The target is a cupin 2 conserved barrel domain-containing protein from Achromobacter.

Target sequence: MALKHAAFLDVIDLRTLHCEHGEAVSVSLMKTAHMQLLQLVLPAGRGLPQHAVAGEITIHCLTGEVEVTSPAGIHQLRENQLMALAAHEPHALQGVRDATVLVTVLHAA

Starting nanobody, numbered sequentially along the chain: QVQLQESGGGSVQAGGSLKLSCAASGRIFIILFMGWFRQAPGQDREFVATIFDNGYTYYADSVKGRFTISRDNAKNTGYLQMNSLKPEDTAVYYCAAIVRLPDNSNRAKQYWGQGTQVTVSS

Computed backbone of the complex, before any changes:
């Protein structure tokens, strides 16, 4: 069952994890014409495939610890730390410890 | 301990070509990114190109269409083919790699080569 996207003015509780088959999973929380919010679940040692995004993004570590790598450097994000990446910045994201992350994507109209 | 050894730098006339190599040695679990940066006198170091462990490539706008990055995972070696060179490409070129070591840290480490001079004369 796909998660229904939040609408404008909906309150999103980032402490709530979404489960499929008994496991917490990454989900798209909200998608608009110019913005997408993603809640990522990254177990220790697990990550997303490296990629680049056409829009500017923020990566906000909600719990645990993640590592953001790019060709230019390595950055650690601990609980309640965030960073932004320029459009098309290549990156990889991996859990150092079991983590949850909020990603915001901004698109040009 | 990981070390990056660069080779292939030198002097060339404008319009010419050079191929840089960067060999990584040491205990490596995976090289996430292997790539090149350059620094001309009086300027900040700038990104040139990178290649991911899965073969995806990314280039600075200033070199797109002229430079090609590749890697040989069996040799832990990256290559930068530089074609249609311009005087503006004159710089010290540094190999950089972001690797994971065969440990349980789940952390990457960054390594740099010593740099190799590329000189493009008009």
């Amino acid at each position: 069952m796909a998660l229904k996207h939040a609408a404008f003015l909906d309150v999103i509780d980032l402490r709530t994890l979404h489960c499929e088959h008994g496991e917490a999973v990454s989900v798209s929380l909200m998608k608009t014409a110019h913005m997408q919010l993603l809640q990522l679940v990254l177990p220790a040692g697990r990550g997303l495939p490296q990629h680049a995004v056409a829009g500017e993004i923020t990566i906000h570590c909600l719990t645990g610890e993640v590592e953001v790598t790019s060709p230019a450097g390595i950055h650690q994000l601990r609980e309640n730390q965030l960073m932004a990446l320029a459009a098309h910045e290549p990156h990889a994201l991996q859990g150092v410890r079991d983590a949850t992350v909020l990603v915001t994507v901004l698109h040009a109209a | 301990q990981v070390q990056l050894q660069e080779s292939g730098g030198g002097s060339v006339q404008a319009g010419g070509s050079l191929k840089l190599s960067c060999a990584a040695s040491g205990r490596i679990f995976i090289i996430l990114f292997m790539g090149w940066f350059r620094q001309a006198p009086g300027q900040d170091r700038e990104f040139v190109a990178t290649i991911f462990d899965n073969g995806y490539t990314y280039y600075a706008d200033s070199v797109k269409g002229r430079f090609t990055i590749s890697r040989d995972n069996a040799k832990n070696t990256g290559y930068l083919q530089m074609n249609s060179l311009k005087p503006e490409d004159t710089a010290v070129y540094y190999c950089a790699a972001i690797v994971r070591l065969p440990d349980n840290s789940n952390r990457a480490k960054q390594y740099w080569g010593q740099g190799t001079q590329v000189t493009v004369s008009s």

All structures and binding changes here are computed predictions, not measurements.

## Round 1: positions 53 and 58

The binding outlook for Asp53→Thr/Tyr58→Asp is likely neutral. Both residues lie in the nanobody's CDR2 loop. Thr53 keeps the hydrogen bond that Asp53 makes to the target's Gln50 and adds another through its own backbone. Asp58 still rests on the target's Pro90 but lacks the tyrosine's hydrogen bond to the backbone of His88. The gain and loss may cancel, or neither may matter much. The starting design remains the incumbent, the best design so far.

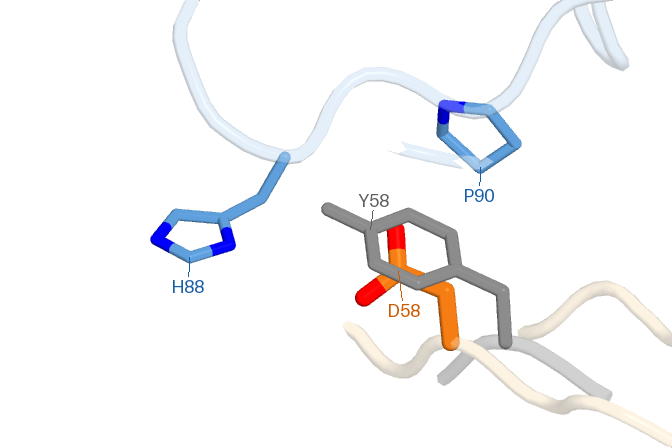
Tyr58→Asp beside the target's His88 and Pro90, with the old side chain gray, the new one orange and target residues blue. Throughout, dashed lines are the polar contacts of just the one model drawn; the discussion ignores those that don't recur across predictions.

## Round 2: positions 33 and 98

For Phe33→Ile/Ile98→Tyr, the model expects binding to fall sharply. In the incumbent, Phe33 of CDR1 covers the target's Thr69, Ser70, Pro71, His91 and Ala92, while Ile98 of CDR3 lies against Thr69, Gly73 and Ile74. The variant cannot be placed reliably on the target. Removing a broad ring at one position and adding one at the other could leave a gap beside a clash, but either swap alone might be responsible. Neither is kept.

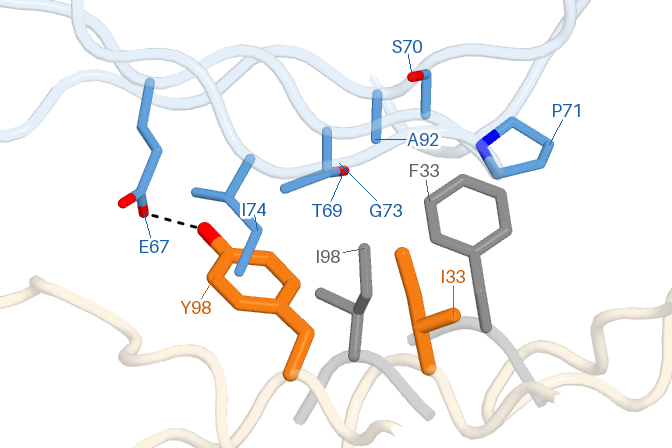
Phe33→Ile/Ile98→Tyr near the target's Thr69, Ser70, Pro71 and Ile74.

## Round 3: positions 107 and 110

Against the incumbent, Arg107→Trp/Gln110→Tyr likely loses heavily on binding. Arg107 in CDR3 forms a salt bridge with the target's Glu65, hydrogen-bonds to Gln76 and leans on Val96. Gln110, in the same loop, hydrogen-bonds to the backbone of the target's Ala72. With aromatic rings at both positions, no dependable complex emerges. Tryptophan cannot supply the charge that pairs with Glu65, a plausible cause, although the swaps are not separated. The incumbent stays.

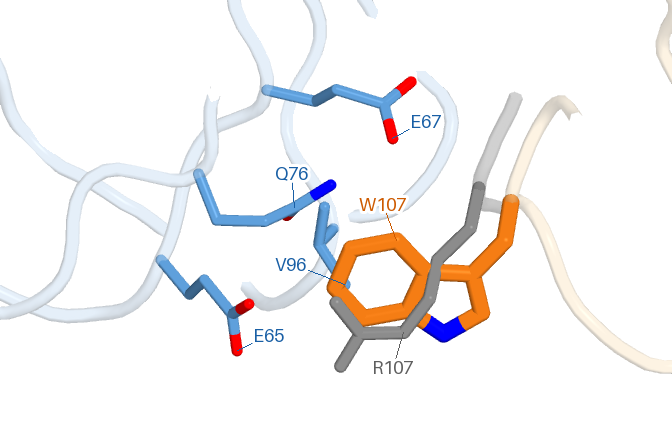
Arg107→Trp, with the variant laid onto the earlier design's pose, near the target's Glu65, Glu67, Gln76 and Val96.

## Round 4: positions 52 and 109

Phe52→Trp/Lys109→His has a likely positive binding outlook. Phe52 in CDR2 touches the target's Gln50 and Pro90, and the larger indole of Trp52 extends that coverage to Ser70, His91 and Ala92. Nearby, the binder's Asn54 gains a hydrogen bond to the backbone of Gln50, and its Tyr56 settles against Gln50 and Pro90. In exchange, the binder's Phe33 leaves His91, and its framework Phe37 leaves Pro71 and Ala72.

Position 109 in CDR3 only grazes the target's Ile74, whether lysine or histidine. The contacts therefore point toward the tryptophan, though this round cannot assign the credit. Both swaps enter the new incumbent.

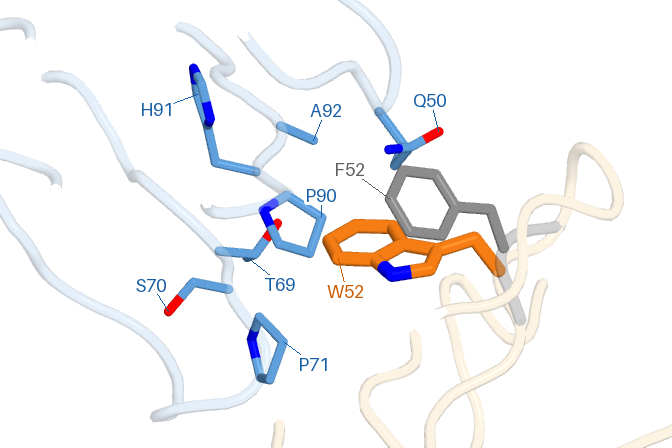
Phe52→Trp among the target's Gln50, Ser70, Pro90, His91 and Ala92.

## Round 5: positions 98 and 108

With Ile98→Val/Ala108→Ser, the model expects binding to rise. Val98, shorter by a carbon, keeps contact with the target's Thr69 and Ile74 and gives up Gly73. Ala108 in CDR3 hydrogen-bonds to the target's Glu67 through its backbone alone. Ser108 retains that bond, adds another from its hydroxyl and touches Ile74.

Elsewhere, the binder's Leu32 meets Thr69, and its Thr50 and Trp52 meet Pro71. A hydroxyl suits a neighboring carboxylate, and the smaller valine may let the surfaces settle together, but their shares are unknown. Both swaps are carried forward.

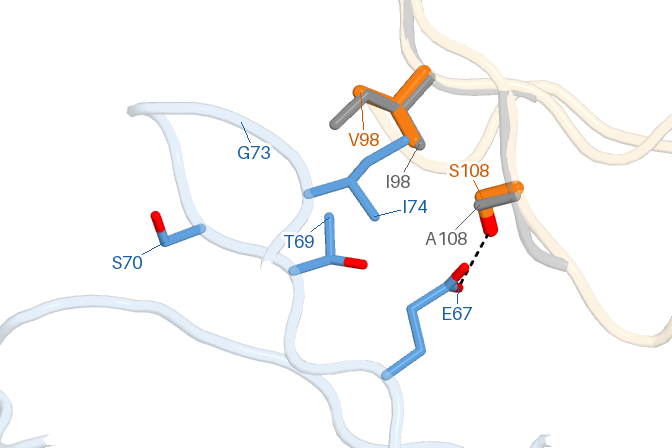
Ile98→Val/Ala108→Ser beside the target's Glu67, Thr69, Gly73 and Ile74.

## Round 6: position 56

Set against the incumbent, Tyr56→Leu likely loses on binding. The CDR2 tyrosine spans the target's Gln50 and Pro90, whereas leucine reaches only Gln50. The binder's Tyr58 also slips off Pro71, and its Ser108 off Ile74. Aromatic faces pack well against proline rings, so the loss suggests that this position needs the reach and flatness of a ring as well as nonpolar surface. Tyr56 is retained.

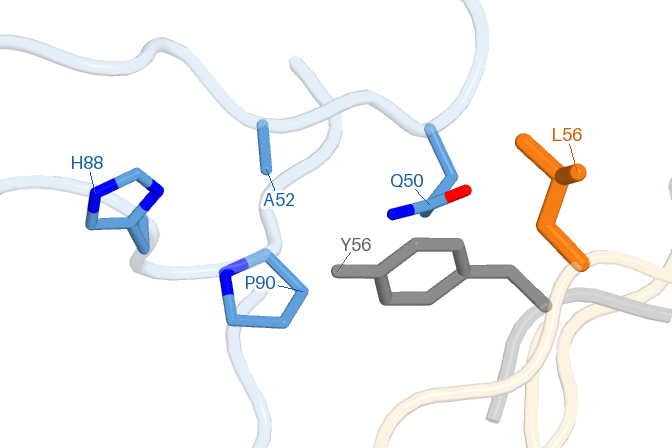
Tyr56→Leu near the target's Gln50 and Pro90.

## Round 7: position 52

For Trp52→Asn, the binding outlook is likely very negative. In the incumbent, Trp52 lies across the target's Gln50, Thr69, Ser70, Pro71, Pro90 and His91. The small, polar asparagine holds on to Gln50 alone. The binder's Asn54 loses its hydrogen bonds to Gln50 and its Leu32 leaves Thr69, which the return of Phe37 to Pro71 does not offset. This single swap suggests that the indole both fills a broad patch and helps position its neighbors. Trp52 stays.

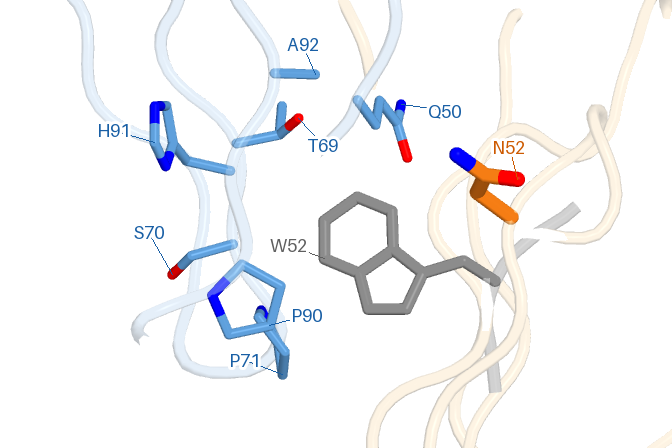
Trp52→Asn facing the target's Gln50, Ser70, Pro71, Pro90 and His91.

## Round 8: positions 98 and 100

For Val98→Trp/Arg100→Asn, the model expects binding to drop steeply. Val98 sits against the target's Thr69 and Ile74, and Arg100, also in CDR3, hydrogen-bonds to the target's Gln94. The variant's position on the target is too uncertain to read new contacts. Tryptophan may overfill the space at 98, as tyrosine may in round 2, and asparagine may be too short to reach Gln94. Neither explanation is tested alone, and the pair is dropped.

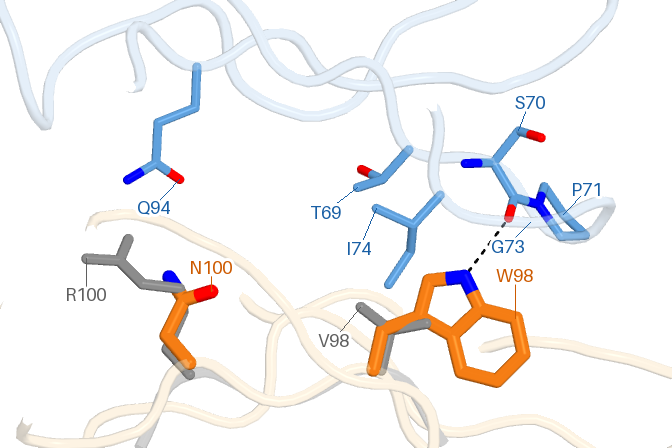
Val98→Trp/Arg100→Asn near the target's Thr69, Ile74 and Gln94.

## Round 9: position 107

Compared with the incumbent, Arg107→Leu likely loses on binding by a wide margin. This swap alone leaves the model without a convincing bound arrangement. Leucine could in principle pack on the target's Val96, and it removes a positive charge that sits close to the target's Arg97. It cannot, however, pair with Glu65 or hydrogen-bond to Gln76. Those polar interactions appear to outweigh any repulsion, and Arg107 is kept.

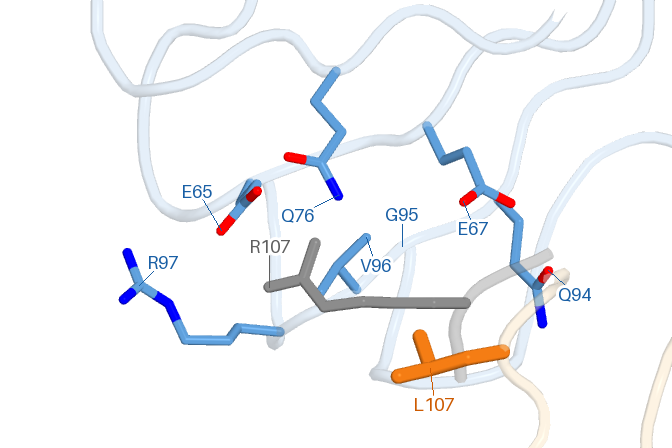
Arg107→Leu among the target's Glu65, Gln76, Val96 and Arg97.

## Round 10: position 50

The binding outlook for Thr50→Leu is likely neutral. Threonine and leucine at this CDR2 position both touch the target's Pro71. With leucine present, the binder's Phe33, Phe47 and Trp52 all lose contact with that proline, while Trp52 picks up Ala92. The larger side chain seems to take over packing that its neighbors already provide. The incumbent keeps Thr50.

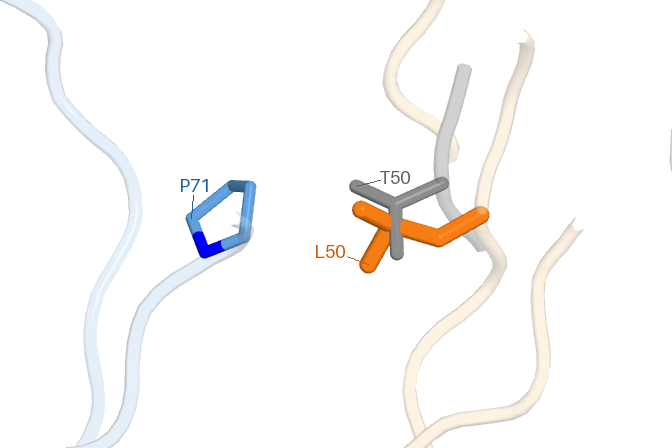
Thr50→Leu beside the target's Pro71.

## Round 11: positions 108 and 109

For Ser108→Arg/His109→Leu, predicted binding falls a long way. Ser108 holds the target's Glu67 through both backbone and hydroxyl and touches Ile74, which His109 merely brushes. The variant yields no trustworthy pose. An arginine might seem a natural partner for Glu67, but its long side chain may not fit where serine lies so close to the target. A contribution from Leu109 cannot be excluded, and both swaps are discarded.

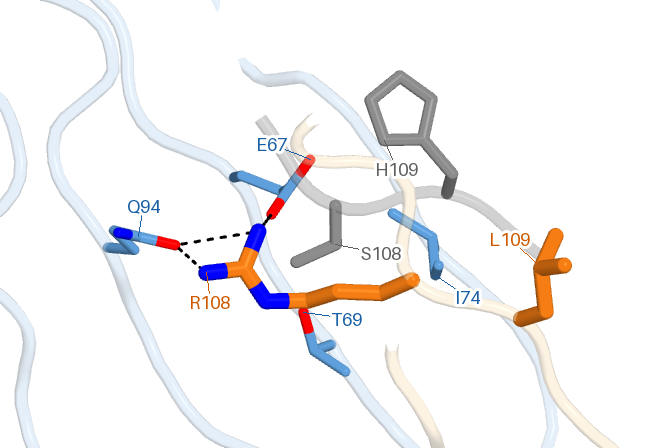
Ser108→Arg/His109→Leu near the target's Glu67, Thr69 and Ile74.

## Round 12: positions 52 and 106

Against the incumbent, Trp52→Phe/Asn106→Ile likely loses badly on binding. Phe52 touches the target's Gln50, His51 and Pro90 but gives up Thr69, Ser70, Pro71 and His91. The binder's Phe33 and Phe37 take up some of that surface, yet Asn54 again loses its hydrogen bonds to Gln50, and Leu32 its contact with Thr69.

In CDR3, Ile106 keeps the asparagine's packing on the target's Gly45 and Val96 and adds Ala44, but the backbone hydrogen bond to Gln94 disappears. The changes around position 52 echo round 7, although either swap could contribute to the loss. Neither is adopted.

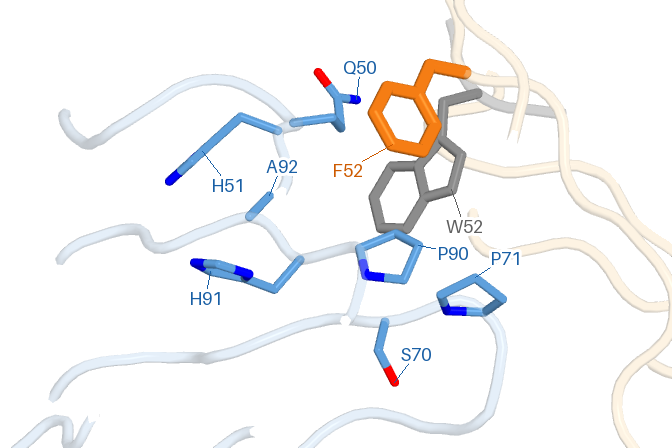
Trp52→Phe near the target's Gln50, His51, Pro71 and Pro90.

## Round 13: position 33

Phe33→Trp carries a likely positive binding outlook. Phe33 rests on the target's Thr69, Ser70 and Pro71. Trp33 gives up Thr69, keeps Ser70 and Pro71, and adds a hydrogen bond to the backbone of Ser70. Unlike phenylalanine, tryptophan has a ring NH that can donate to a backbone carbonyl, so the gain probably comes from adding a directional bond while preserving aromatic packing. This variant becomes the incumbent.

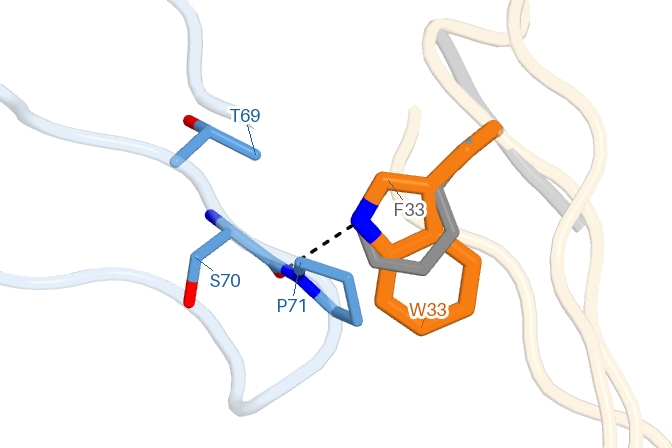
Phe33→Trp against the target's Thr69, Ser70 and Pro71.

## Round 14: position 107

For Arg107→Lys, the model expects binding to fall. Lysine preserves the positive charge and the packing on the target's Val96, but makes neither the salt bridge to Glu65 nor the hydrogen bond to Gln76. The predicted penalty is milder than with leucine in round 9. Charge alone appears insufficient, presumably because arginine's longer reach and broad guanidinium group let it engage both partners at once. Arg107 remains.

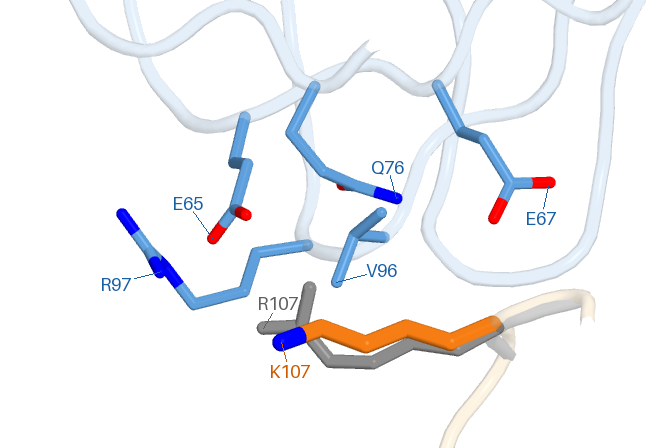
Arg107→Lys near the target's Glu65, Gln76, Val96 and Arg97.

## Round 15: positions 33 and 52

Beside the incumbent, Trp33→Thr/Trp52→Gln likely loses a great deal of binding. The two indoles together cover the target's Ser70 and Pro71, with Trp52 extending to Gln50, Thr69, Pro90 and His91. With smaller polar residues in their place, the model cannot settle on a binding mode. Threonine and glutamine can form hydrogen bonds, but probably cannot replace so much packing surface. Both tryptophans stay.

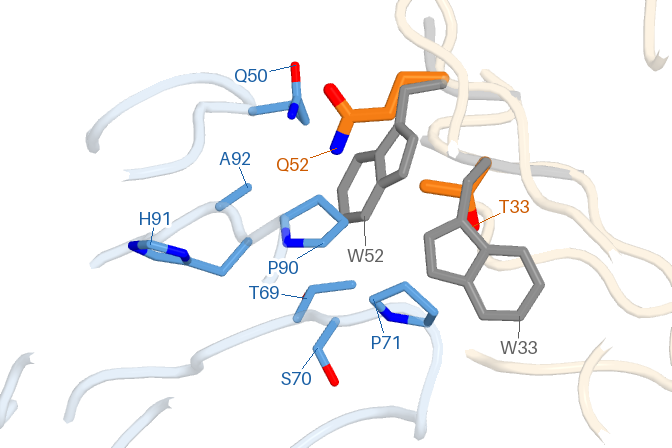
Trp33→Thr/Trp52→Gln, with the variant laid onto the earlier design's pose, near the target's Gln50, Ser70, Pro71 and Pro90.

## Round 16: position 108

The binding outlook for Ser108→Tyr is likely negative. Tyrosine keeps the backbone hydrogen bond to the target's Glu67 and spreads over Glu67, Thr69, Ile74 and Gln94, but loses serine's side-chain bond to Glu67. Next door, the binder's Arg107 gains packing and a salt bridge with Glu67 while losing its hydrogen bond to Gln76. The wider contact apparently fails to compensate for disturbing this polar network. Ser108 is retained.

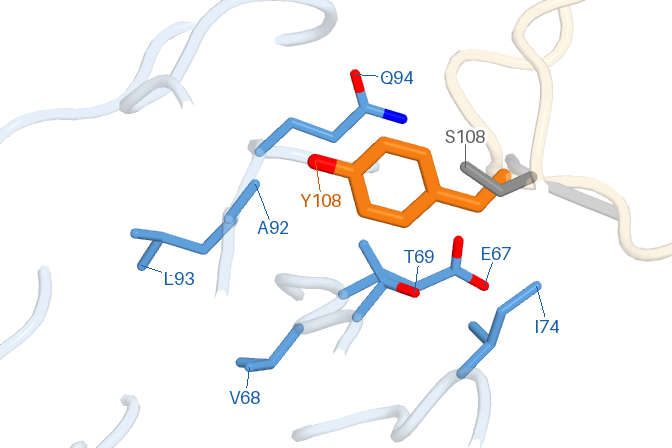
Ser108→Tyr among the target's Glu67, Thr69, Ile74 and Gln94.

## Round 17: positions 32 and 108

For Leu32→Ile/Ser108→Asn, the model expects binding to decline. Leu32 in CDR1 packs on the target's Thr69, which isoleucine scarcely reaches. Asn108 keeps the backbone bond to Glu67 and the contact with Ile74, but its side chain hydrogen-bonds to Thr69 instead of Glu67. Looser packing, the exchange of a charged partner for a neutral one, or both could explain the loss. The incumbent stands.

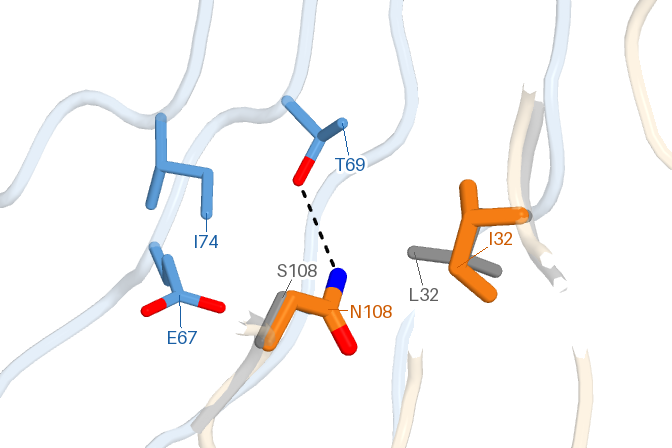
Leu32→Ile/Ser108→Asn near the target's Glu67, Thr69 and Ile74.

## The resulting design

The best design overall is the incumbent from round 13, carrying Phe33→Trp/Phe52→Trp/Ile98→Val/Ala108→Ser/Lys109→His. Its predicted binding is far better than that of the starting nanobody, and the model is confident in its interface.

Final sequence: QVQLQESGGGSVQAGGSLKLSCAASGRIFIILWMGWFRQAPGQDREFVATIWDNGYTYYADSVKGRFTISRDNAKNTGYLQMNSLKPEDTAVYYCAAVVRLPDNSNRSHQYWGQGTQVTVSS

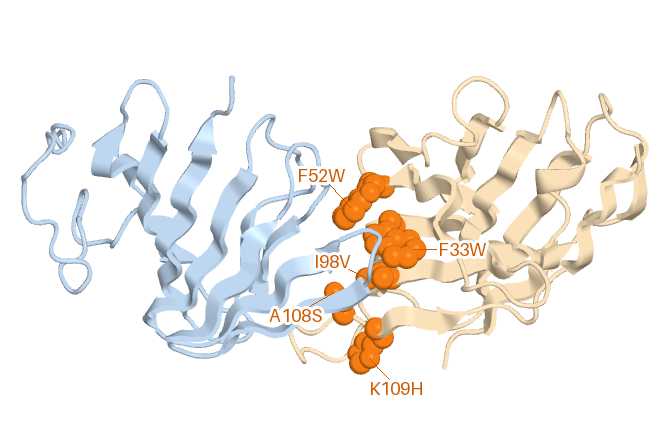
The whole final complex, with the target pale blue, the binder pale orange and the side chains that differ from the start shown as orange spheres.

## What the target wants

The predictions favor broad aromatic side chains over the target's Gln50, Ser70, Pro71 and Pro90. Tryptophan suits binder position 52 for its coverage and position 33 for its added backbone hydrogen bond, while tyrosine at 56 reaches a proline that leucine misses. Swaps at 50, and at 53 and 58 together, make little predicted difference.

Along the target's Glu65, Glu67 and Gln76, the predictions favor precisely placed polar groups: arginine at binder position 107 and a small hydroxyl-bearing residue at 108. A compact aliphatic residue at 98 suits Thr69 and Ile74, and Arg100 and Asn106 supply hydrogen bonds to Gln94, though the evidence at these positions comes only from paired swaps.

The modelled results argue against shrinking the aromatics at 33, 52 and 56, replacing Arg107 even with lysine, and adding bulk at 108 or, less certainly, at 98. Extra contact is not favored when it displaces a well-placed hydrogen bond.